Scientist: How does a nanobody grip a mostly helical surface where hydrophobic side chains lie among charged ones? Covering the first kind is generally favorable, while taking water away from the second has a cost. The target is a plasmid stabilization system protein from Alteromonadales.

Target sequence: MAKYKLSPDAADDIERLFLFGIDRFGVNQATKYLSGLEIRLDQIAHTPATYPKVSHIRPGYRRSVYGVHTIYFRTIESCNQIEISRVIGREHLEDL

Starting nanobody: EVQLLESGGGEVQPGGSLRLSCAASGFTFSKYFMSWYRQAPGKQREWVSTITRSGRASYAESVKGRFTISRDNAKNTLYLQMSSLRAEDTAVYYCARGISKFLTDEPNAGETVWGQGTLVTVKP

Predicted starting complex, target first:
């Protein structure tokens, strides 16, 4: 099964949430949270259809809630691969 | 063959400054978070600072305002500019390739890699 890929925005979102986590909870807790996020992204790539659609927000998208973040993703039809489009939490509220 | 080589350590007076460098090879430097850690004799290794691929940085509270992490992706080099040095900053400083497992497809990207360290001594 192909893994997922991160959009440039999702990669940036993950950088921000990691540094926010370090500042608030320390590097050990932030690293643990990021490891759990990786597991969730693998789960999304394995069984993407088990997650709810968000068609009213973004046509063709689904979401998964992990901790205090919402992961938005879609299937790339040309290669049937999952793209993680955004990982949105408190540190990005002004971006929504 | 991943290698991290720290340099720039030495002796300095309290209040002085030093700039540490870490030359990286054997991986695509620009794809990784990079970190500095330090270890004083008889103590556990402690986190100092991390810089992301895009250049965002965070610092341990004990060094905020005094240390600046930076990177030059064209030179595959990580830096730590240290100023207002204190006796408690005396330690071996280690460069570390941080977590990037899901941010790159390179093998072993989830494995932390450590340099050999460079000694910083702040004289009493």
């Amino acid at each position: 099964m192909a893994k997922y890929k991160l959009s440039p925005d999702a990669a940036d979102d993950i950088e921000r949430l990691f540094l926010f986590g370090i500042d608030r909870f320390g590097v050990n807790q932030a690293t643990k949270y990021l490891s759990g996020l990786e597991i969730r992204l693998d789960q999304i790539a394995h069984t993407p259809a088990t997650y709810p659609k968000v068609s009213h927000i973004r046509p063709g998208y689904r979401r998964s809630v992990y901790g205090v973040h919402t992961i938005y993703f879609r299937t790339i039809e040309s290669c049937n691969q999952i793209e993680i489009s955004r990982v949105i939490g408190r540190e990005h509220l002004e971006d929504l | 063959e991943v290698q991290l080589l720290e340099s720039g350590g030495g002796e300095v007076q309290p209040g002085g400054s030093l700039r540490l460098s870490c030359a990286a090879s054997g991986f695509t430097f620009s794809k990784y978070f990079m970190s500095w850690y330090r270890q004083a004799p008889g103590k556990q290794r402690e986190w100092v600072s991390t810089i992301t691929r895009s250049g965002r940085a965070s610092y341990a509270e004990s060094v905020k305002g005094r240390f600046t992490i930076s990177r030059d992706n064209a030179k595959n080099t990580l830096y730590l500019q240290m100023s207002s040095l204190r006796a408690e900053d005396t330690a071996v400083y280690y460069c570390a390739r941080g977590i990037s497992k899901f941010l790159t497809d390179e093998p072993n990207a989830g494995e932390t890699v450590w340099g050999q360290g460079t000694l910083v001594t702040v004289k009493p």

Colleague: The structures and binding effects here are all computed, and none of these binders has been made or assayed. Residues are numbered sequentially along each chain, not by an antibody scheme. Every change is in the binder, and each variant is compared with the template, meaning the best design so far.

Scientist: In the binder's CDR1, F33 rests against target E15 and F18. Is the F33P variant predicted to be a stronger binder?

Colleague: No, a far weaker one, and the model cannot place it reliably on the target. Proline removes the aromatic ring and constrains the backbone, and either could be responsible.

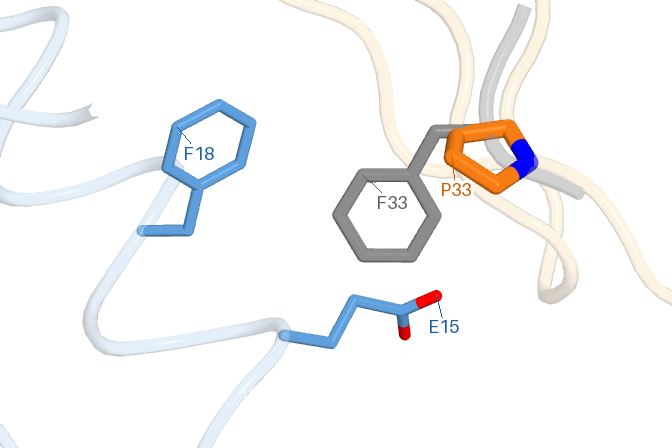
F33P beside target E15 and F18, with the old side chain gray, the new one orange and target residues blue. Only one of the repeated predictions is pictured each time, with dashes for its possible hydrogen bonds; a bond that most other predictions lack is treated as absent in the text.

Scientist: S54 in CDR2 hydrogen-bonds to target E15. If S54H were the only difference from the template, would binding remain the same?

Colleague: No, it is predicted to decrease. Histidine still forms a hydrogen bond to E15, so the contacts don't explain the loss.

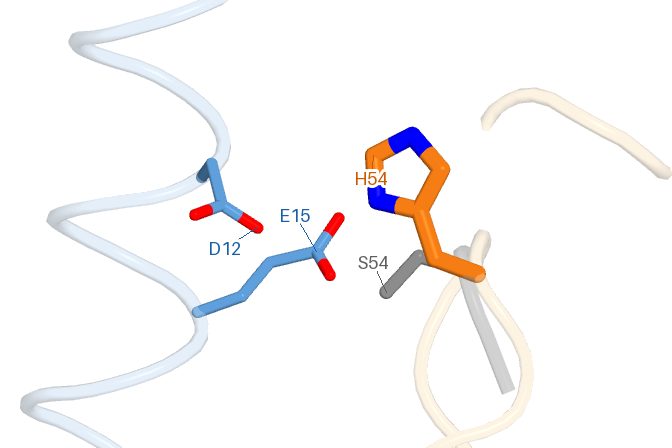
S54H near target D12 and E15.

Scientist: In CDR3, I99 touches target L34, and F102 lies against target Y4, I14, L34 and E38. Tell me whether I99R+F102D leaves binding better or worse.

Colleague: Far worse in the prediction, with no dependable bound arrangement. Putting charges against a largely hydrophobic patch is probably costly, though the damage can't be assigned to either change alone.

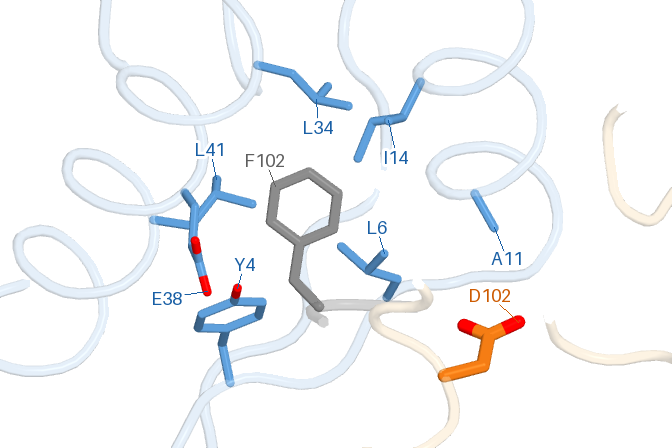
F102D, laid onto the earlier design's pose, among target Y4, I14, L34, E38 and L41.

Scientist: R56 in CDR2 forms salt bridges with target D12 and E15 and leans on R16 and L19, close to R16's like charge. Does R56E strengthen or weaken the complex?

Colleague: It weakens the modelled complex. Glutamate keeps only the contact with L19. Reversing the charge might ease repulsion from R16, but it also brings an acid near D12 and E15, which seems the poorer bargain.

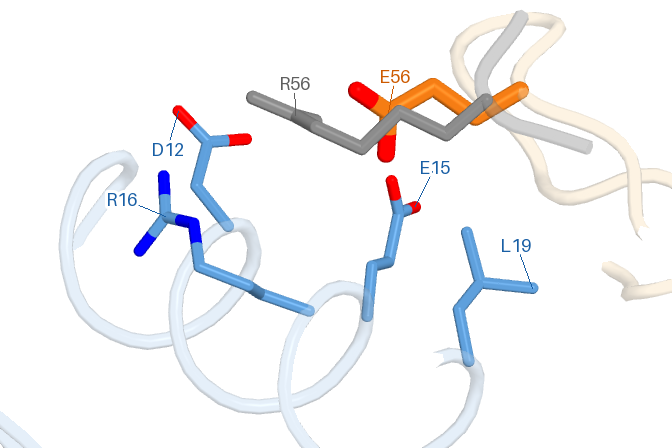
R56E with target D12, E15, R16 and L19.

Scientist: Next along CDR2, A57 only grazes target L19. Is the A57V variant a stronger binder?

Colleague: No, it is expected to bind about as well. Valine also just brushes L19, so its extra carbons apparently find little to cover. Alanine stays.

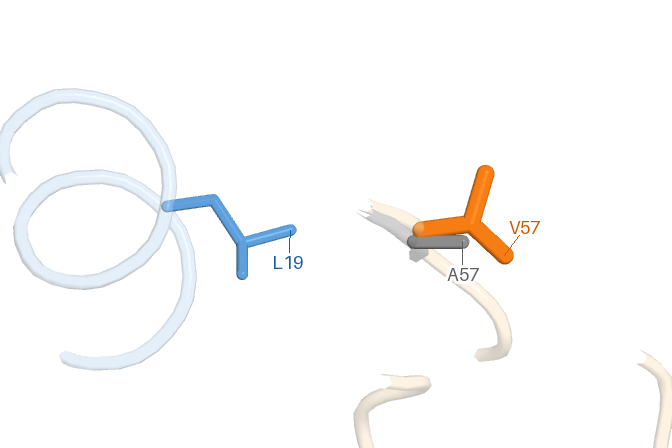
A57V beside target L19.

Scientist: S58 in CDR2 hydrogen-bonds to target D23. With S58Y as the only difference, would binding remain the same?

Colleague: No, predicted binding falls sharply, and no convincing complex emerges. A plausible reading is that the tyrosine ring is too large for the space against this target helix.

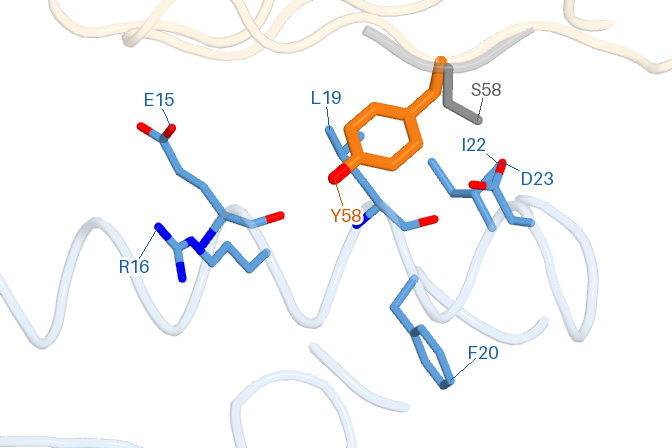
S58Y, laid onto the earlier design's pose, near target L19, F20, I22 and D23.

Scientist: T52 in CDR2 hydrogen-bonds to target E15 and sits against both E15 and L19. Tell me whether T52V makes binding better or worse.

Colleague: Better, by the prediction, and T52V enters the template. Valine gives up the hydrogen bond but still touches both residues. Meanwhile, the backbone of binder R53 gains a hydrogen bond to E15, and binder S58 meets target I22. Valine has roughly threonine's shape with a methyl in place of the hydroxyl, so it may suit L19 better while E15 finds a partner in the backbone.

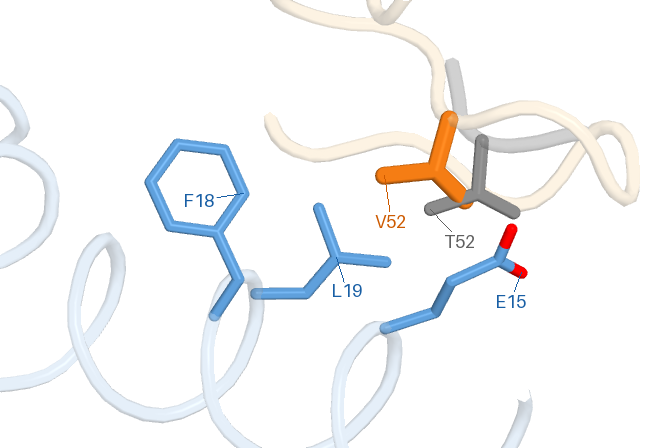
T52V with target E15, F18 and L19.

Scientist: In this template's CDR3, I99 only skims target T31 and S35, and S100 has no lasting contact. Does I99N+S100Q strengthen or weaken the complex?

Colleague: It is predicted to strengthen it, and both changes carry forward. N99 makes no consistent contact, while Q100 reaches target L34. Glutamine's longer chain may help cover that leucine, or a polar residue may suit the little-used position 99. Their contributions can't be separated.

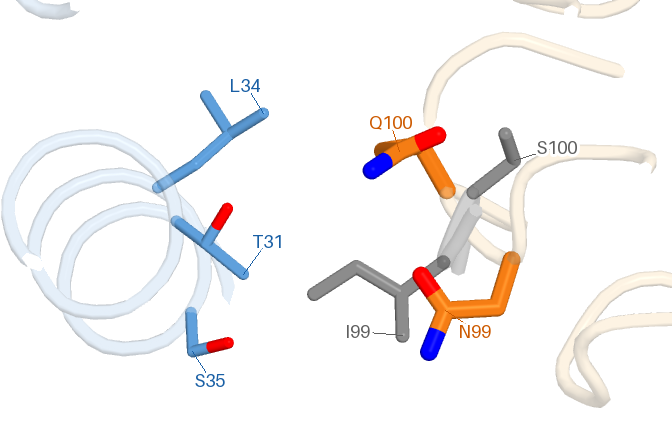
I99N+S100Q near target T31, L34 and S35.

Scientist: Binder F33 still lies on target E15 and F18. Is the F33Y variant a stronger binder?

Colleague: No, it is computed to be weaker. Tyrosine has no stable hold on the target. Binder R53 and S54 lose some contact with target E15, and binder F102 trades target L34 for L37. New salt bridges from binder R56 to target E15 and binder K101 to target E38 don't compensate. The added hydroxyl may be hard to accommodate without shifting the interface.

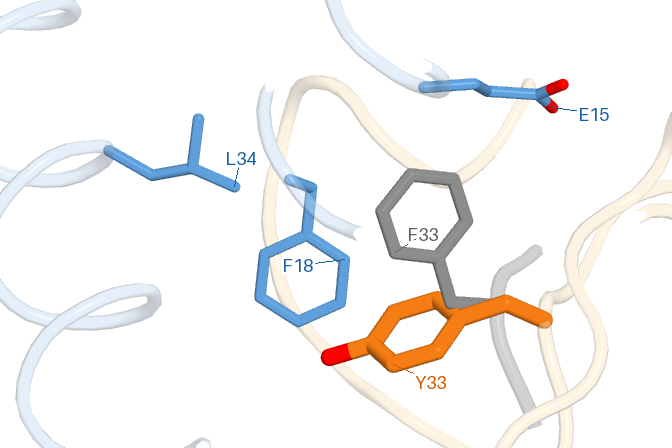
F33Y with target E15, F18 and L34.

Scientist: Binder V52 touches target E15 and L19. If V52A were the only difference from the template, would binding remain the same?

Colleague: No, the prediction is a large decrease. Alanine retains E15 but no longer reaches L19. Binder F33 picks up L19, yet binder R53 stops resting on E15 and Q100 leaves target L34. Valine's branches probably fill a space that helps seat the surrounding loops.

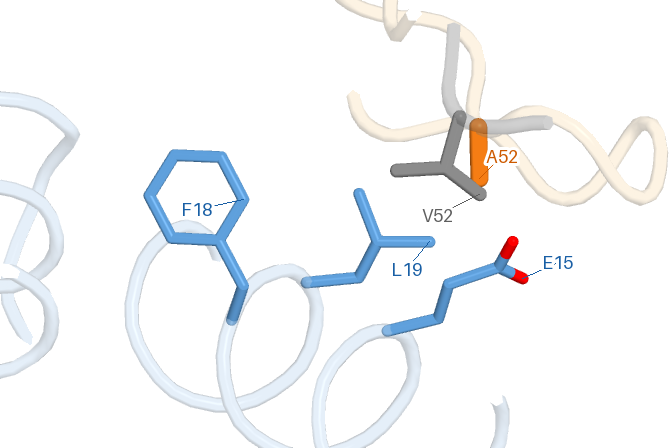
V52A beside target E15, F18 and L19.

Scientist: Binder S54 hydrogen-bonds to target E15 through both backbone and side chain, while R56 lies along target L19 and the like-charged R16. Tell me whether S54F+R56K leaves binding better or worse.

Colleague: Worse, as modelled. Phenylalanine touches E15 without those hydrogen bonds, and lysine scarcely reaches L19. Depriving the carboxylate of polar partners could matter, as could losing arginine's broader contact.

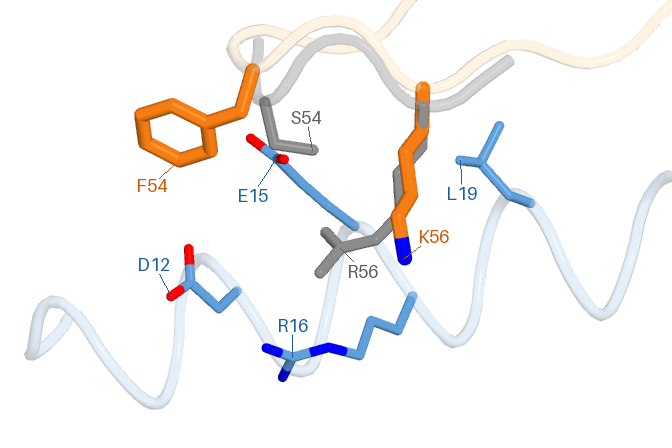
S54F+R56K with target D12, E15, R16 and L19.

Scientist: L103 in CDR3 contacts target A11 and I14. Does L103F strengthen or weaken the complex?

Colleague: It strengthens the predicted complex, so L103F joins the template. The ring keeps A11 and exchanges I14 for L6, on a target strand. Binder T50 now meets target I22, binder F102 meets target L37, and the binder's K101 backbone hydrogen-bonds to target E38. The larger hydrophobic side chain may span the gap between helix and strand, helping its neighbors settle.

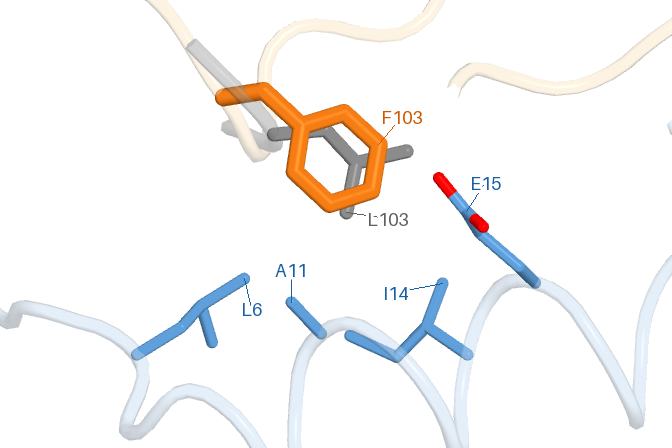
L103F among target L6, A11, I14 and E15.

Scientist: Back at binder V52, against target E15 and L19, is the V52R variant a stronger binder?

Colleague: No, it is expected to be far weaker, and its placement on the target is uncertain. Arginine could in principle pair with E15, but it is probably too long and polar for a spot that suits valine.

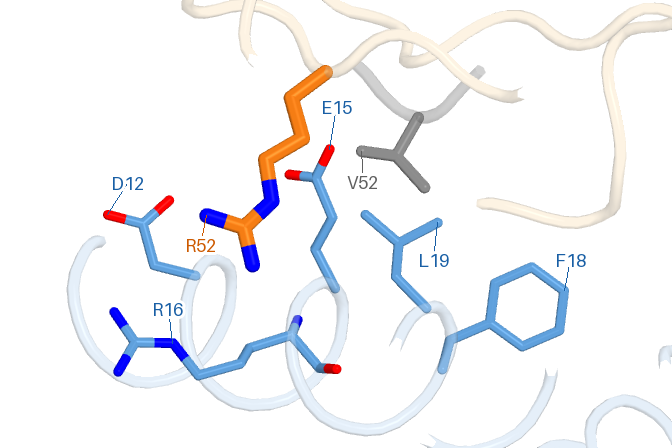
V52R near target D12, E15, R16, F18 and L19.

Scientist: D105 in CDR3 forms a salt bridge with K3, in a target loop. If only D105E differed, would binding remain the same?

Colleague: Yes, predicted binding is about the same, and the template keeps aspartate. Glutamate has no persistent target contact, which suggests the salt bridge contributes little, as is common for ion pairs exposed to water.

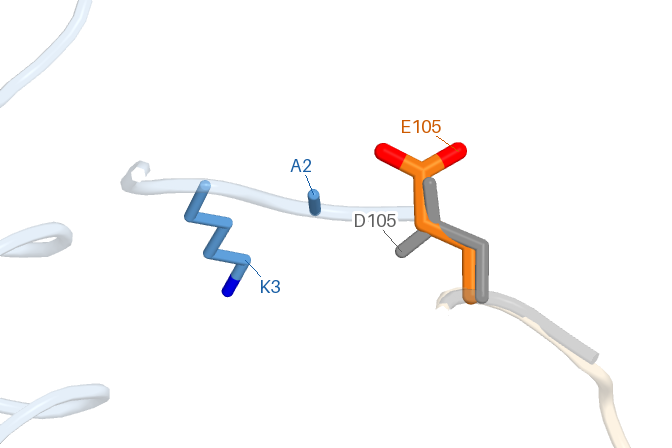
D105E beside target A2 and K3.

Scientist: Binder F102 now nestles among target I14, L34, L37, E38 and L41. Tell me whether F102Y makes binding better or worse.

Colleague: Worse, according to the prediction. Tyrosine keeps those neighbors, adds target L6 and hydrogen-bonds to the backbone of L34 and E38, while binder T50 loses target I22. Those bonds may not repay the cost of burying a hydroxyl in a hydrophobic pocket. More contacts need not mean a better fit.

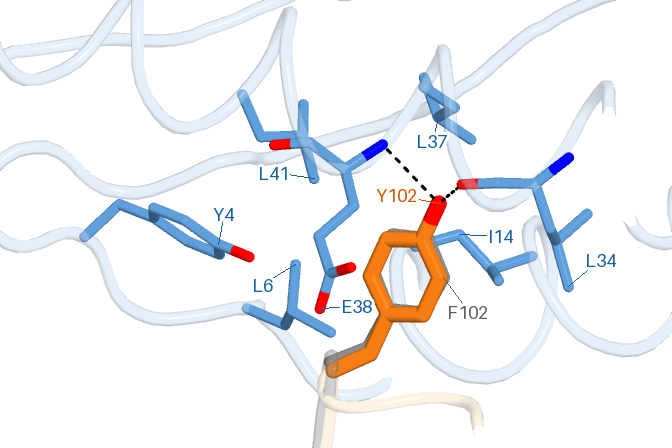
F102Y among target L6, I14, L34, L37, E38 and L41.

Scientist: Binder S58 touches target I22 and hydrogen-bonds to D23. Does S58V strengthen or weaken the complex?

Colleague: Neither, in the model, so serine stays. Valine rests against target L19, I22 and D23, and that contact may offset the lost hydrogen bond. Taken with S58Y, this suggests size matters more than polarity here.

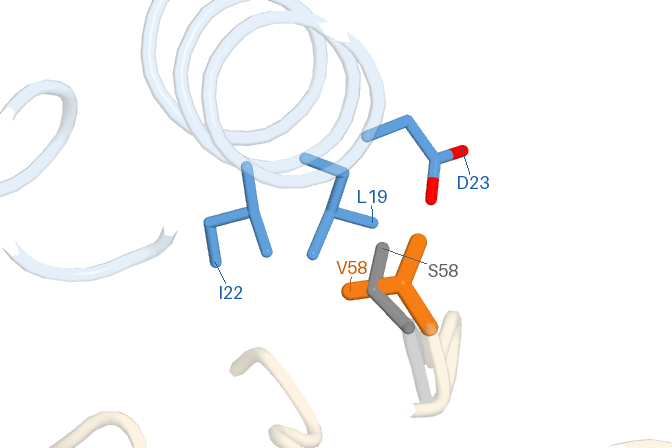
S58V with target L19, I22 and D23.

Scientist: Binder A57 still has only a glancing contact with target L19. On the present template, is the A57V variant a stronger binder?

Colleague: No, computed binding is again about equal, and the change isn't kept. Valine remains at the fringe of L19. Binder T50 and S58 both lose touch with target I22, apparently at little cost.

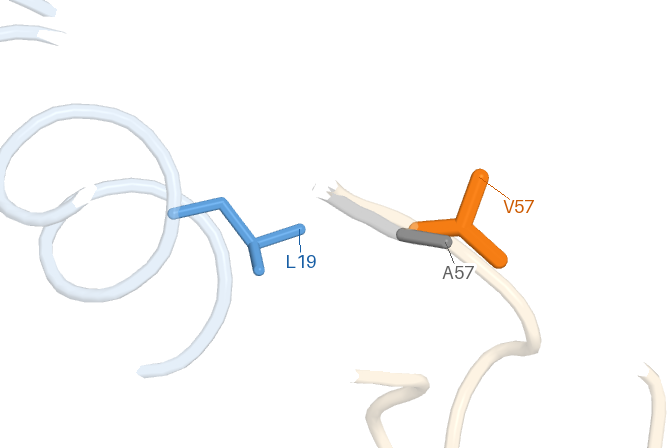
A57V next to target L19.

Scientist: Binder F33 covers target E15 and F18, and F102 contacts target I14, L34, L37, E38 and L41. If F33L+F102Y were the only difference, would binding remain the same?

Colleague: No, it is predicted to drop steeply. Leucine keeps E15 and F18, but tyrosine touches only target Y4 and E38. Binder S54 loses its hydrogen bonds to E15, and T50 loses target I22. Binder R53 does gain a salt bridge to target D12, and F103 reaches I14 and E15. F102Y alone does less harm, so the smaller residue at 33 probably compounds it, though F33L is never seen on its own.

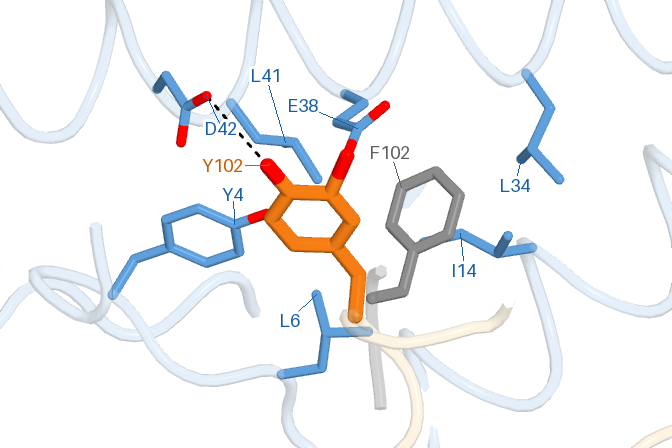
F102Y with target Y4, I14, L34, E38 and L41.

Scientist: With binder F33 on target E15 and F18, and binder S54 hydrogen-bonded to E15, tell me whether F33Y+S54Y leaves binding better or worse.

Colleague: Worse, in the prediction. Y33 retains both contacts this time, but Y54 doesn't engage the target steadily. The binder's R53 backbone loses its hydrogen bond to E15, while F102 gains target L6. Disturbing the bonds around E15 is a plausible cost, but F33Y is unfavorable by itself, so the share due to S54Y is unclear.

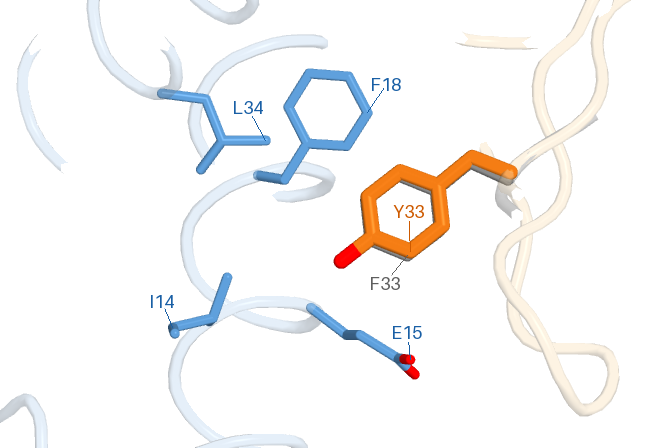
F33Y near target I14, E15, F18 and L34.

Scientist: Which design comes out best overall?

Colleague: The one carrying T52V+I99N+S100Q+L103F. It is predicted to bind far better than the starting nanobody, and its interface is modelled with confidence.

Final sequence: EVQLLESGGGEVQPGGSLRLSCAASGFTFSKYFMSWYRQAPGKQREWVSTIVRSGRASYAESVKGRFTISRDNAKNTLYLQMSSLRAEDTAVYYCARGNQKFFTDEPNAGETVWGQGTLVTVKP

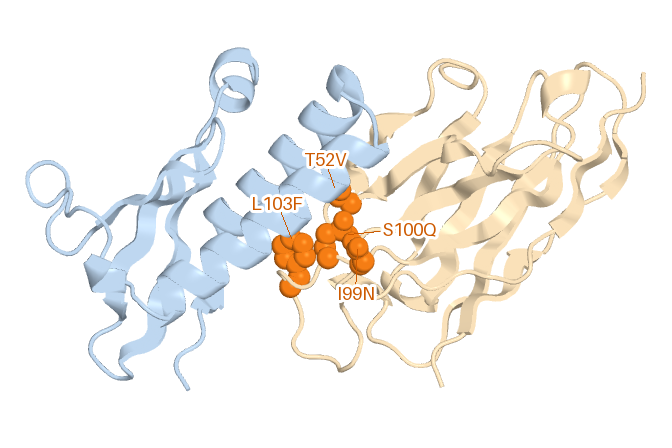
The whole final complex, with the target pale blue, the binder pale orange and the side chains that differ from the start as orange spheres.

Scientist: What does this target want from a binder, then?

Colleague: The predictions favor well-fitted hydrophobic side chains alongside polar partners for target E15. In CDR3, that means phenylalanine at 102, among target I14, L34, L37 and L41, and another at 103, reaching target L6 and A11. Binder N99 and Q100 are favored as a pair. In CDR1, phenylalanine at 33 is preferred over target E15 and F18. Framework W47 covers target I22 and V27, though no variant probes it.

In CDR2, they favor valine at 52, where alanine seems too small, threonine too polar and arginine too large. Binder R53 and a small S54 supply hydrogen bonds to target E15, and arginine at 56 pairs with target D12 while covering L19. Position 58 accepts a compact serine or valine, and the conservative changes at 57 and 105 make little difference.

They disfavor proline at 33, an added hydroxyl on the rings at 33 or 102, bulky rings at 54 or 58, an acid at 56, and charges introduced together at 99 and 102.